The starting design was a 116-residue nanobody modelled against a PepSY domain-containing protein from Xanthomonadaceae, and it sat mainly along an acidic, helical stretch of that target. No binding measurements entered this work: every structure and effect was computed.

Target: MKSLCAGAALGLAVAAAPAAADPSNKWRIEISSDADSAGTIVFELLPVGGEPIAVAVQVPDETDENDVADLIRDTMEAQLAGRYSVEVDDGEDVLVKKLDGAADFDLRVRESTVADLGINLDRE

Starting nanobody: EVQLVESGGGLVQAGGSLGLSCSASGLIFKNYNMGWYRQAPGKQREFVARIYTGGITIYADTVKGRFTISRDNAKNTVYLQMNSLKPEDTAVYYCSSHRSGSPDYWGQGTLVTVSS

Backbone model:
């Protein structure tokens, strides 16, 4: 959550850094539908005490839910290797787990332009 | 029986370029997402790149901008063009195939050595 608070009325902006709301050592991303449009899904991973990490996943039109999961897994693995393990579970679920030495983290969908795509995030 | 056979590995000086190819047989190639992984001595195998059936490509951050994956469905072949090579790119490079609901398949690997 970002907010602007000003003690003075003009020209002053206070940016609130996002804080991990619900950190865990492991998150499950569930894909429950096909992509109805091309678009981008932006996930945001926020380690406790760290800076947010944005992962932008490009999704083609008419991508089935298993292929959406594969795209998410590959995109996250490409960017997070060494700190997090990312695997597909049950075909349409993506499991993101911190490796030893990494902090617990919050995970959210920051934005998505993929029409009607079902995405659910569960702490594990 | 599925076979993935890599070729094109060798010794190259830092800053140089090398092209790898992987020929696939025993599968309907156009239906598989194809990828490259690598394993340096004493390290775990790491993802390098994947090209999807629809043409989307994904690269590890460590190779993005230097490596290009491509495929030729008529030749059942996936390629990895490696430019601006660094000593840390030294590894055995493995071709892989992936399709949800099917086993992953792997090649035997081809050695790439980048000398300084």
């Amino acid at each position: 959550m970002k907010s602007l608070c000003a003690g003075a009325a003009l020209g002053l902006a206070v940016a609130a850094a996002p804080a991990a709301a619900d950190p865990s050592n492991k998150w499950r991303i569930e894909i429950s539908s096909d992509a109805d449009s091309a678009g981008t899904i932006v996930f945001e991973l926020l380690p406790v005490g760290g800076e947010p990490i944005a992962v932008a996943v490009q999704v083609p039109d008419e991508t089935d839910e298993n292929d959406v999961a594969d795209l998410i897994r590959d995109t996250m693995e490409a960017q997070l290797a060494g700190r997090y393990s990312v695997e597909v579970d049950d075909g349409e679920d993506v499991l993101v787990k911190k490796l030893d030495g990494a902090a617990d983290f919050d995970l959210r969908v920051r934005e998505s332009t993929v029409a009607d795509l079902g995405i659910n995030l569960d702490r594990e | 029986e599925v076979q993935l056979v890599e070729s094109g590995g060798g010794l190259v000086q830092a800053g140089g370029s090398l092209g790898l190819s992987c020929s696939a047989s025993g599968l309907i190639f156009k239906n598989y997402n194809m990828g490259w992984y690598r394993q340096a001595p004493g390290k775990q195998r790491e993802f390098v790149a994947r090209i999807y059936t629809g043409g989307i490509t994904i690269y590890a951050d460590t190779v993005k901008g230097r490596f290009t994956i491509s495929r030729d469905n008529a030749k059942n072949t996936v390629y990895l063009q490696m430019n601006s090579l660094k000593p840390e790119d030294t590894a055995v490079y493995y071709c892989s195939s992936h399709r949800s609901g099917s086993p992953d398949y792997w090649g035997q690997g081809t050695l790439v050595t980048v000398s300084s």

Residues were numbered sequentially along each chain, without an antibody numbering scheme. In the binder's CDR2, Arg50 formed a salt bridge with target Asp74 while lying near the like-charged Arg73. Tyr52 hydrogen-bonded to Asp74 and to the backbone of Asp70 and Leu71, and rested against the latter pair. Ile56 touched target Pro60, and Ile58 lay on Leu71 and Asp74. From CDR3, His98 hydrogen-bonded to target Asp70 and Ser100 touched Asn66. In the framework, Phe47 covered target Glu77 and Ala78, while Asp61 made a backbone hydrogen bond to Ala78 and touched Gln79. This nanobody served as the initial working design.

Introducing aspartate in place of Asn33, proline in place of Ile58, leucine in place of Tyr59 and alanine in place of Ser100 made predicted binding far weaker. The mutant could not be placed reliably on the target. Aspartate may have been repelled by target Asp67 and Asp70, which Asn33 had grazed, and proline may have distorted CDR2 where Ile58 met target Leu71 and Asp74.

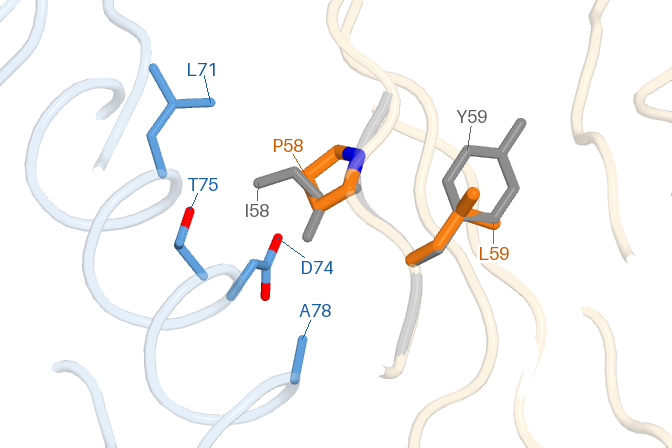
Proline in place of Ile58 and leucine in place of Tyr59, laid onto the earlier pose near target Leu71, Asp74 and Ala78, with old side chains gray, new ones orange and target residues blue. Dashes in these pictures mark polar contacts in a single prediction; some don't hold up in repeat predictions, and the text doesn't count them.

The predicted affinity of a mutant with lysine in place of Asn33 and arginine in place of Tyr52 came out far behind the working design. No dependable pose emerged. Positive charges might seem to suit an acidic helix, but they probably could not replace a ring that both covered target Leu71 and hydrogen-bonded to Asp74.

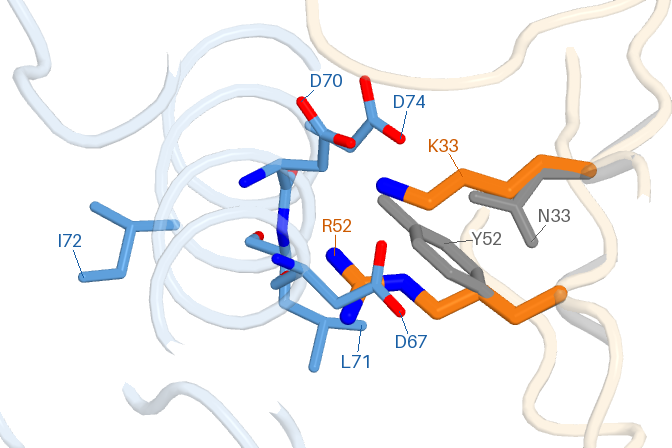
Arginine in place of Tyr52 and lysine in place of Asn33, laid onto the earlier pose near target Asp67, Asp70, Leu71 and Asp74.

When introduced together, serine in place of Lys30 and glutamine in place of His98 greatly impaired predicted binding. The mutant's position was uncertain. Lys30, in CDR1, had made no steady contact, so disruption of the hydrogen bond from His98 to target Asp70 was the more direct explanation.

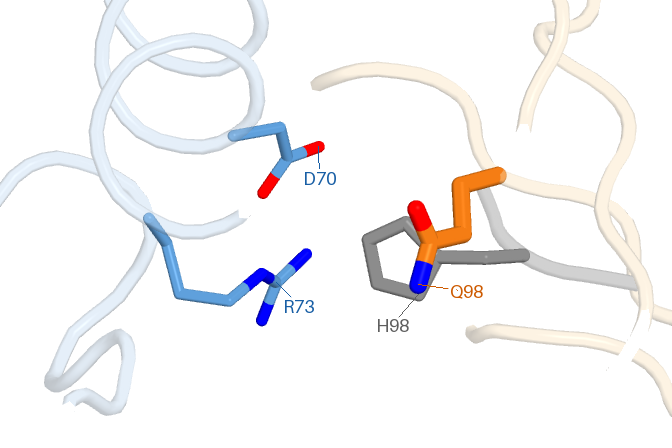
Glutamine in place of His98, with target Asp70 and Arg73.

The mutant with asparagine in place of His98 and leucine in place of Asp104 was predicted to bind worse, again without a reliable pose. Asp104, in CDR3, had lacked a steady partner. An amide may have reproduced histidine's geometry at target Asp70 poorly, although neither substitution was tested alone.

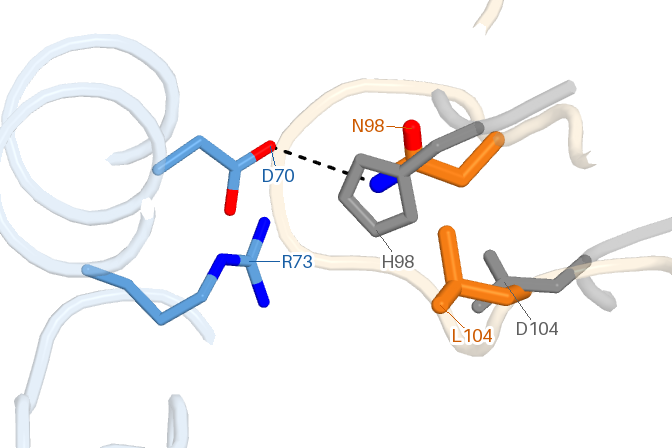
Asparagine in place of His98 and leucine in place of Asp104, with target Asp70 and Arg73.

With only alanine in place of Ser100, the binder was predicted to underperform the working design. Ser100 had lain against target Asn66, and the mutant had no well-defined placement. Because only a hydroxyl was removed, this polar end of the site appeared to favor a hydrogen-bonding group.

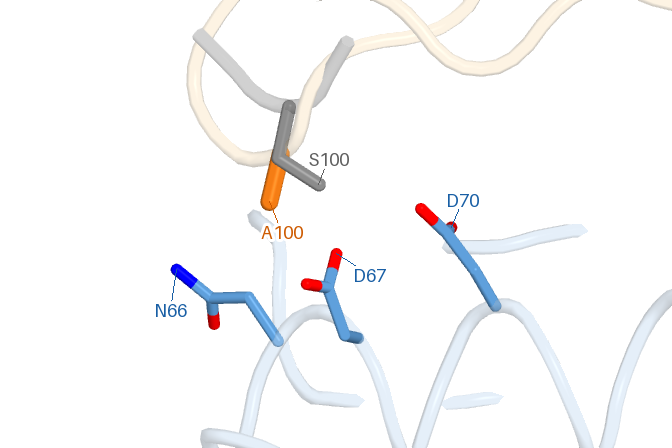
Alanine in place of Ser100, with target Asn66, Asp67 and Asp70.

Methionine in place of Gly54 made predicted binding far stronger. Glycine had made no steady contact, whereas methionine reached from CDR2 to target Pro60, probably burying nonpolar surface against the proline ring. This mutant became the working design. In its model, binder Asn33 and Ser100 also hydrogen-bonded to target Asp67 and Asn66, respectively.

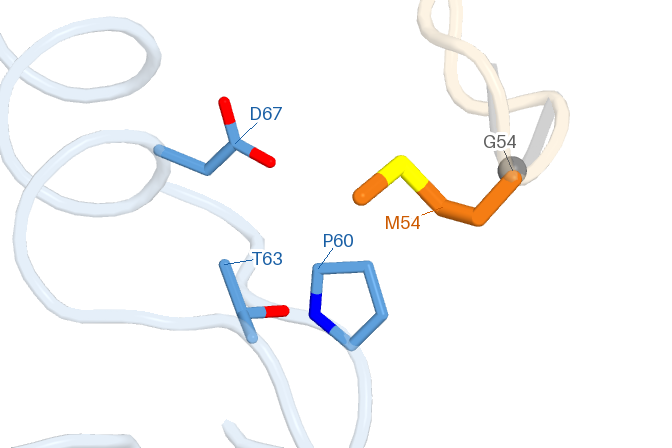
Methionine in place of Gly54, with target Pro60, Thr63 and Asp67.

Predicted affinity fell far behind with phenylalanine in place of both Arg50 and Tyr52, glutamate in place of Tyr59 and asparagine in place of Ser100. No trustworthy complex was obtained. The phenylalanines could supply neither the salt bridge nor the hydroxyl bond to target Asp74, a plausible cause, though the other substitutions may have contributed.

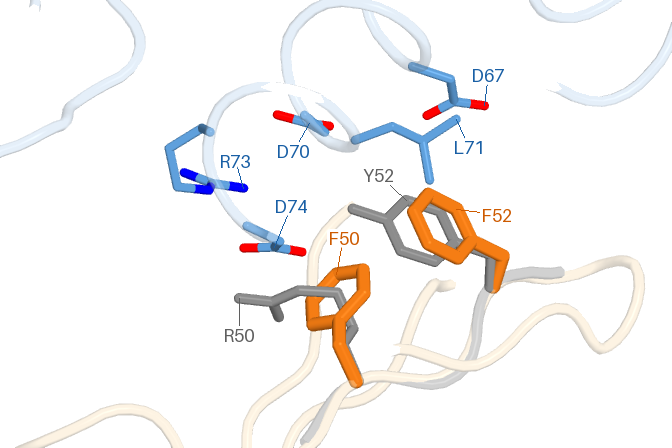
Phenylalanine in place of Tyr52 and Arg50, laid onto the earlier pose near target Asp70, Leu71, Arg73 and Asp74.

Valine in place of Met54, combined with arginine in place of Ile58, severely impaired predicted binding and left the pose unresolved. Valine may have been too short to reach target Pro60. Arginine offered a charge complementary to target Asp74 but presumably made a poor neighbor for Leu71.

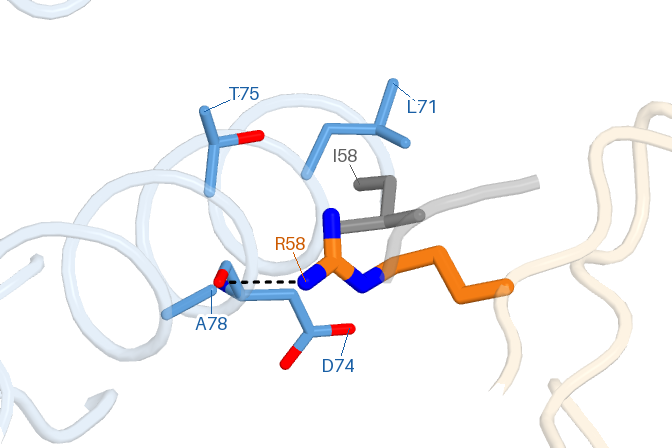
Arginine in place of Ile58, with target Leu71, Asp74, Thr75 and Ala78.

A mutant with phenylalanine in place of Asn33, Ile56 and Tyr59, plus alanine in place of Ser100, was predicted to bind far worse. It could not be positioned with confidence. The side chains that had hydrogen-bonded to target Asp67 and Asn66 were gone, and a rigid ring may have fitted badly where Ile56 had met target Pro60 and Leu71.

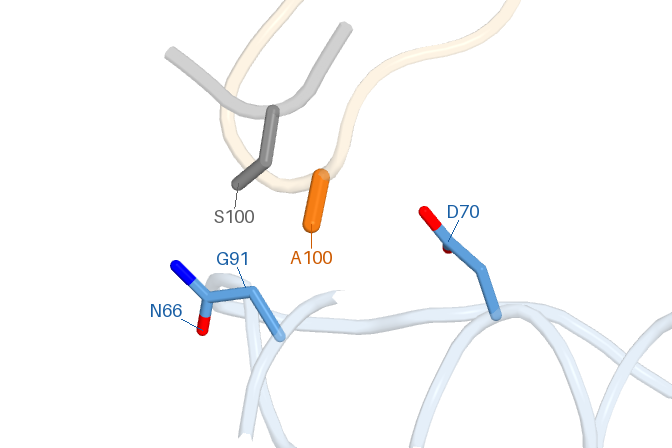
Alanine in place of Ser100, with target Asn66, Asp70 and Gly91.

With serine in place of Lys30, threonine in place of Asn31, leucine in place of Met54 and glutamine in place of His98, the binder was predicted to underperform by a wide margin. The CDR1 positions stayed out of contact. Leu54 met target Thr63 instead of Pro60, and Gln98 only brushed Asp70 and Arg73. The backbone of binder Gly101 gained a hydrogen bond to Asp70, but Phe47 lost its packing against Asp74, Glu77 and Ala78, suggesting that the whole nanobody had shifted.

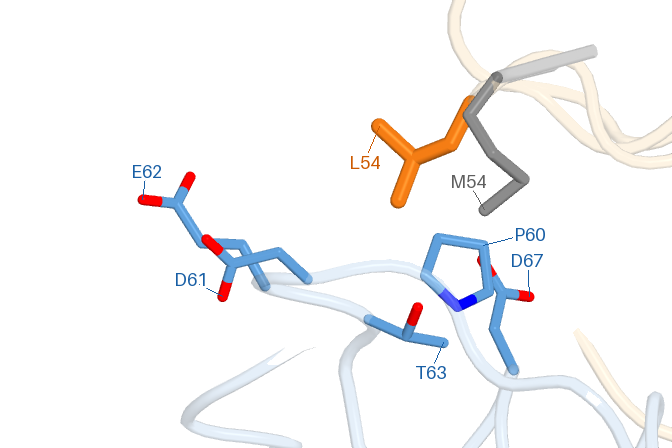
Leucine in place of Met54, with target Pro60, Glu62, Thr63 and Asp67.

Arginine in place of Tyr52, tryptophan in place of Ile58, histidine in place of Tyr59 and threonine in place of His98 made predicted binding much weaker. The pose was indeterminate. The side chains serving target Asp70, Leu71 and Asp74 were extensively altered, so no single cause could be assigned.

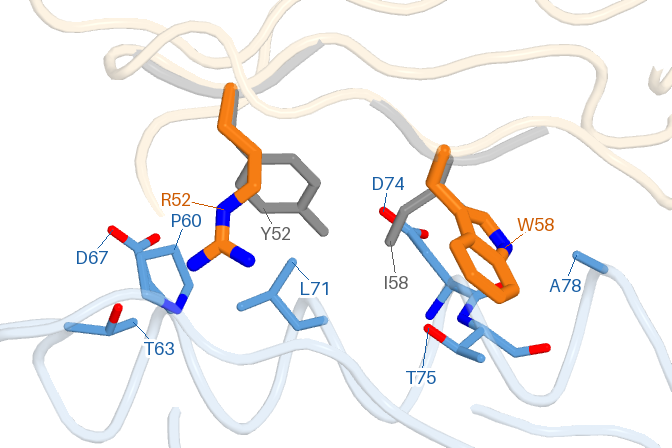
Arginine in place of Tyr52 and tryptophan in place of Ile58, laid onto the earlier pose near target Asp67, Leu71, Asp74 and Ala78.

The predicted affinity of the mutant with only valine in place of Ile58 came out behind. Valine still touched target Asp74 but no longer reached Leu71. Isoleucine's extra carbon therefore seemed to provide useful hydrophobic contact with the helix.

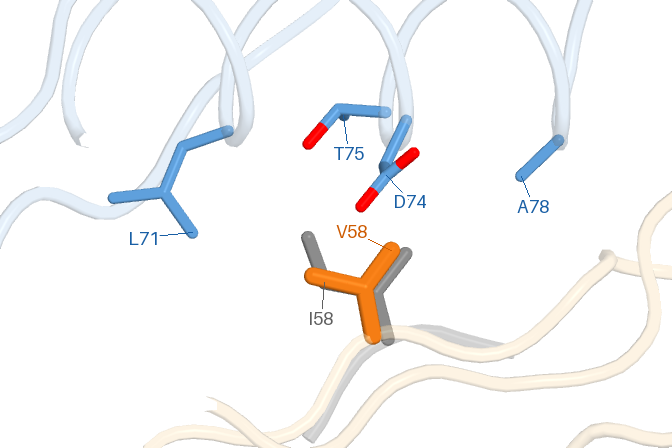
Valine in place of Ile58, with target Leu71, Asp74, Thr75 and Ala78.

Together, aspartate in place of Asn33, phenylalanine in place of Tyr52, valine in place of Ile58 and glycine in place of Ser100 sharply impaired predicted binding. No credible pose was found. Beyond shortening binder residue 58, the set removed the hydroxyls that had bonded to target Asp74 and Asn66 and introduced a probably repulsive charge near Asp67.

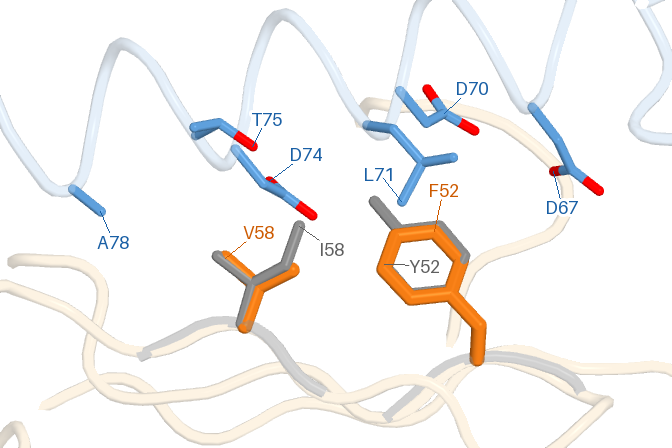
Phenylalanine in place of Tyr52 and valine in place of Ile58, laid onto the earlier pose near target Asp70, Leu71 and Asp74.

The mutant with serine in place of both Asn31 and Thr53, methionine in place of Ile56 and valine in place of Tyr59 was predicted to bind better. Neither serine made steady contact, and Val59, like the tyrosine, only grazed target Ala78. Met56 kept the contacts with target Pro60 and Leu71 and extended to Gln58 on a strand, a possible but unisolated source of the gain. Binder His98 also settled against Asp70. Meanwhile, Tyr52 lost its packing against Asp70 and its bond to the Leu71 backbone, and binder Ile58 lost Leu71. All four substitutions entered the working design.

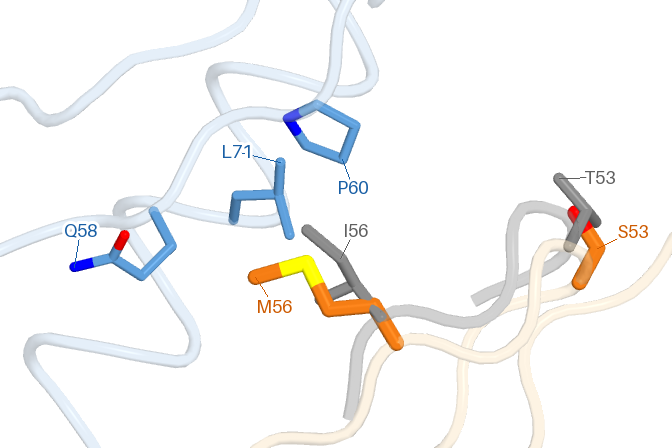
Methionine in place of Ile56 and serine in place of Thr53, with target Gln58, Pro60 and Leu71.

With serine in place of Asn33 and tryptophan in place of Tyr52, the binder was predicted to underperform the working design. Ser33 lost a marginal contact with target Asp70. Tryptophan touched Asp67, Asp70 and Leu71 and kept a hydrogen bond to Asp74, but gave up the bond to the Asp70 backbone. Binder Phe47 also lost Asp74 and Met54 lost Pro60, so the larger ring may have displaced its neighbors.

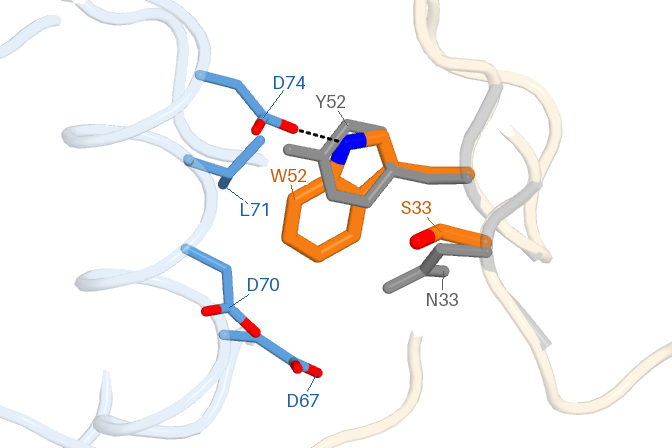
Tryptophan in place of Tyr52 and serine in place of Asn33, with target Asp67, Asp70, Leu71 and Asp74.

Glycine in place of Met34 and isoleucine in place of Thr57 made predicted binding stronger. Neither position, in CDR1 and CDR2 respectively, held a steady target contact before or after, so direct contacts did not explain the result. Binder Tyr52 regained its packing against target Asp70, and Met54 and Ile58 now both met Leu71, suggesting an indirect adjustment of CDR2. Both substitutions were carried into the working design.

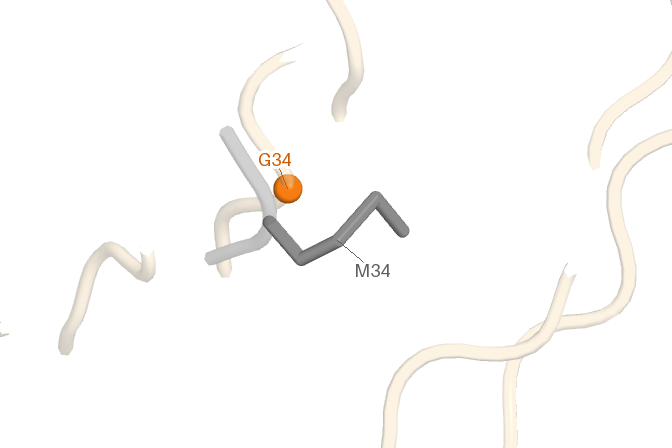
Glycine in place of Met34, with no target residue close enough to be drawn.

Predicted affinity came out behind with aspartate in place of Ser31, lysine in place of Met54, leucine in place of Met56 and valine in place of Ile58. Asp31 stayed out of contact. Lys54 exchanged packing against target Leu71 for a hydrogen bond to the Glu62 backbone, Leu56 no longer reached target Gln58, and Val58 again lost Leu71. Binder Tyr52 recovered its bond to the Leu71 backbone, but the added polar contacts apparently did not offset the reduced packing.

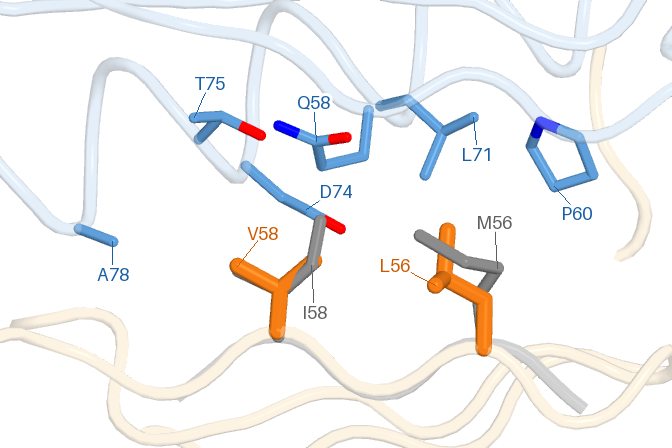
Leucine in place of Met56 and valine in place of Ile58, with target Gln58, Pro60, Leu71 and Asp74.

The best design overall carried Ser31, Gly34, Ser53, Met54, Met56, Ile57 and Val59. It had a confidently modelled interface and was predicted to bind far better than the starting nanobody.

Final nanobody: EVQLVESGGGLVQAGGSLGLSCSASGLIFKSYNGGWYRQAPGKQREFVARIYSMGMIIVADTVKGRFTISRDNAKNTVYLQMNSLKPEDTAVYYCSSHRSGSPDYWGQGTLVTVSS

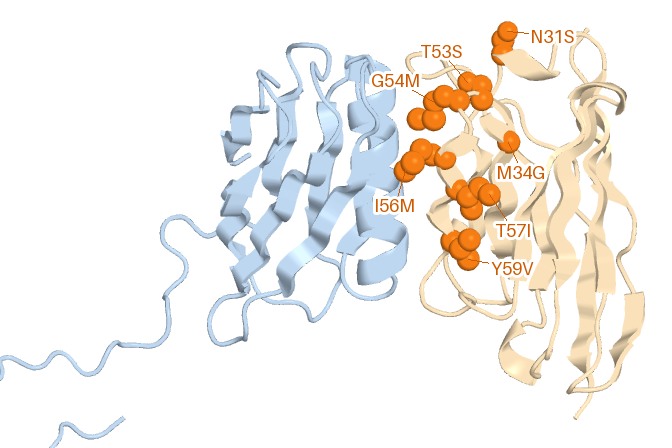
The whole final complex, with the target pale blue, the binder pale orange and side chains that differ from the start as orange spheres.

For this target, the predictions favored hydrophobic coverage of Leu71 and Pro60 beside hydrogen bonds to the acidic helix. On the binder, that meant long, flexible methionines at positions 54 and 56 and isoleucine at 58. All met target Leu71 in the final model, with Met56 also spanning Pro60 and Gln58. The polar contacts came from binder Arg50 and Tyr52 at target Asp74, His98 at Asp70, and the small, hydroxyl-bearing Ser100, which finally bonded to Asp67 and Asp70. Framework Phe47 and Asp61 held the end of the site around target Ala78.

The predictions disfavored shortening binder Ile58 or removing the Ser100 hydroxyl, each of which was tested alone. Every mutant that replaced Asn33, Arg50, Tyr52 or His98, or exchanged Met54 for a branched or charged residue, also fared worse, although always alongside other substitutions. Mutants that added positive charge were not rewarded despite the acidic surface. The computed gains came with the polar anchors retained and nonpolar contact extended beside them.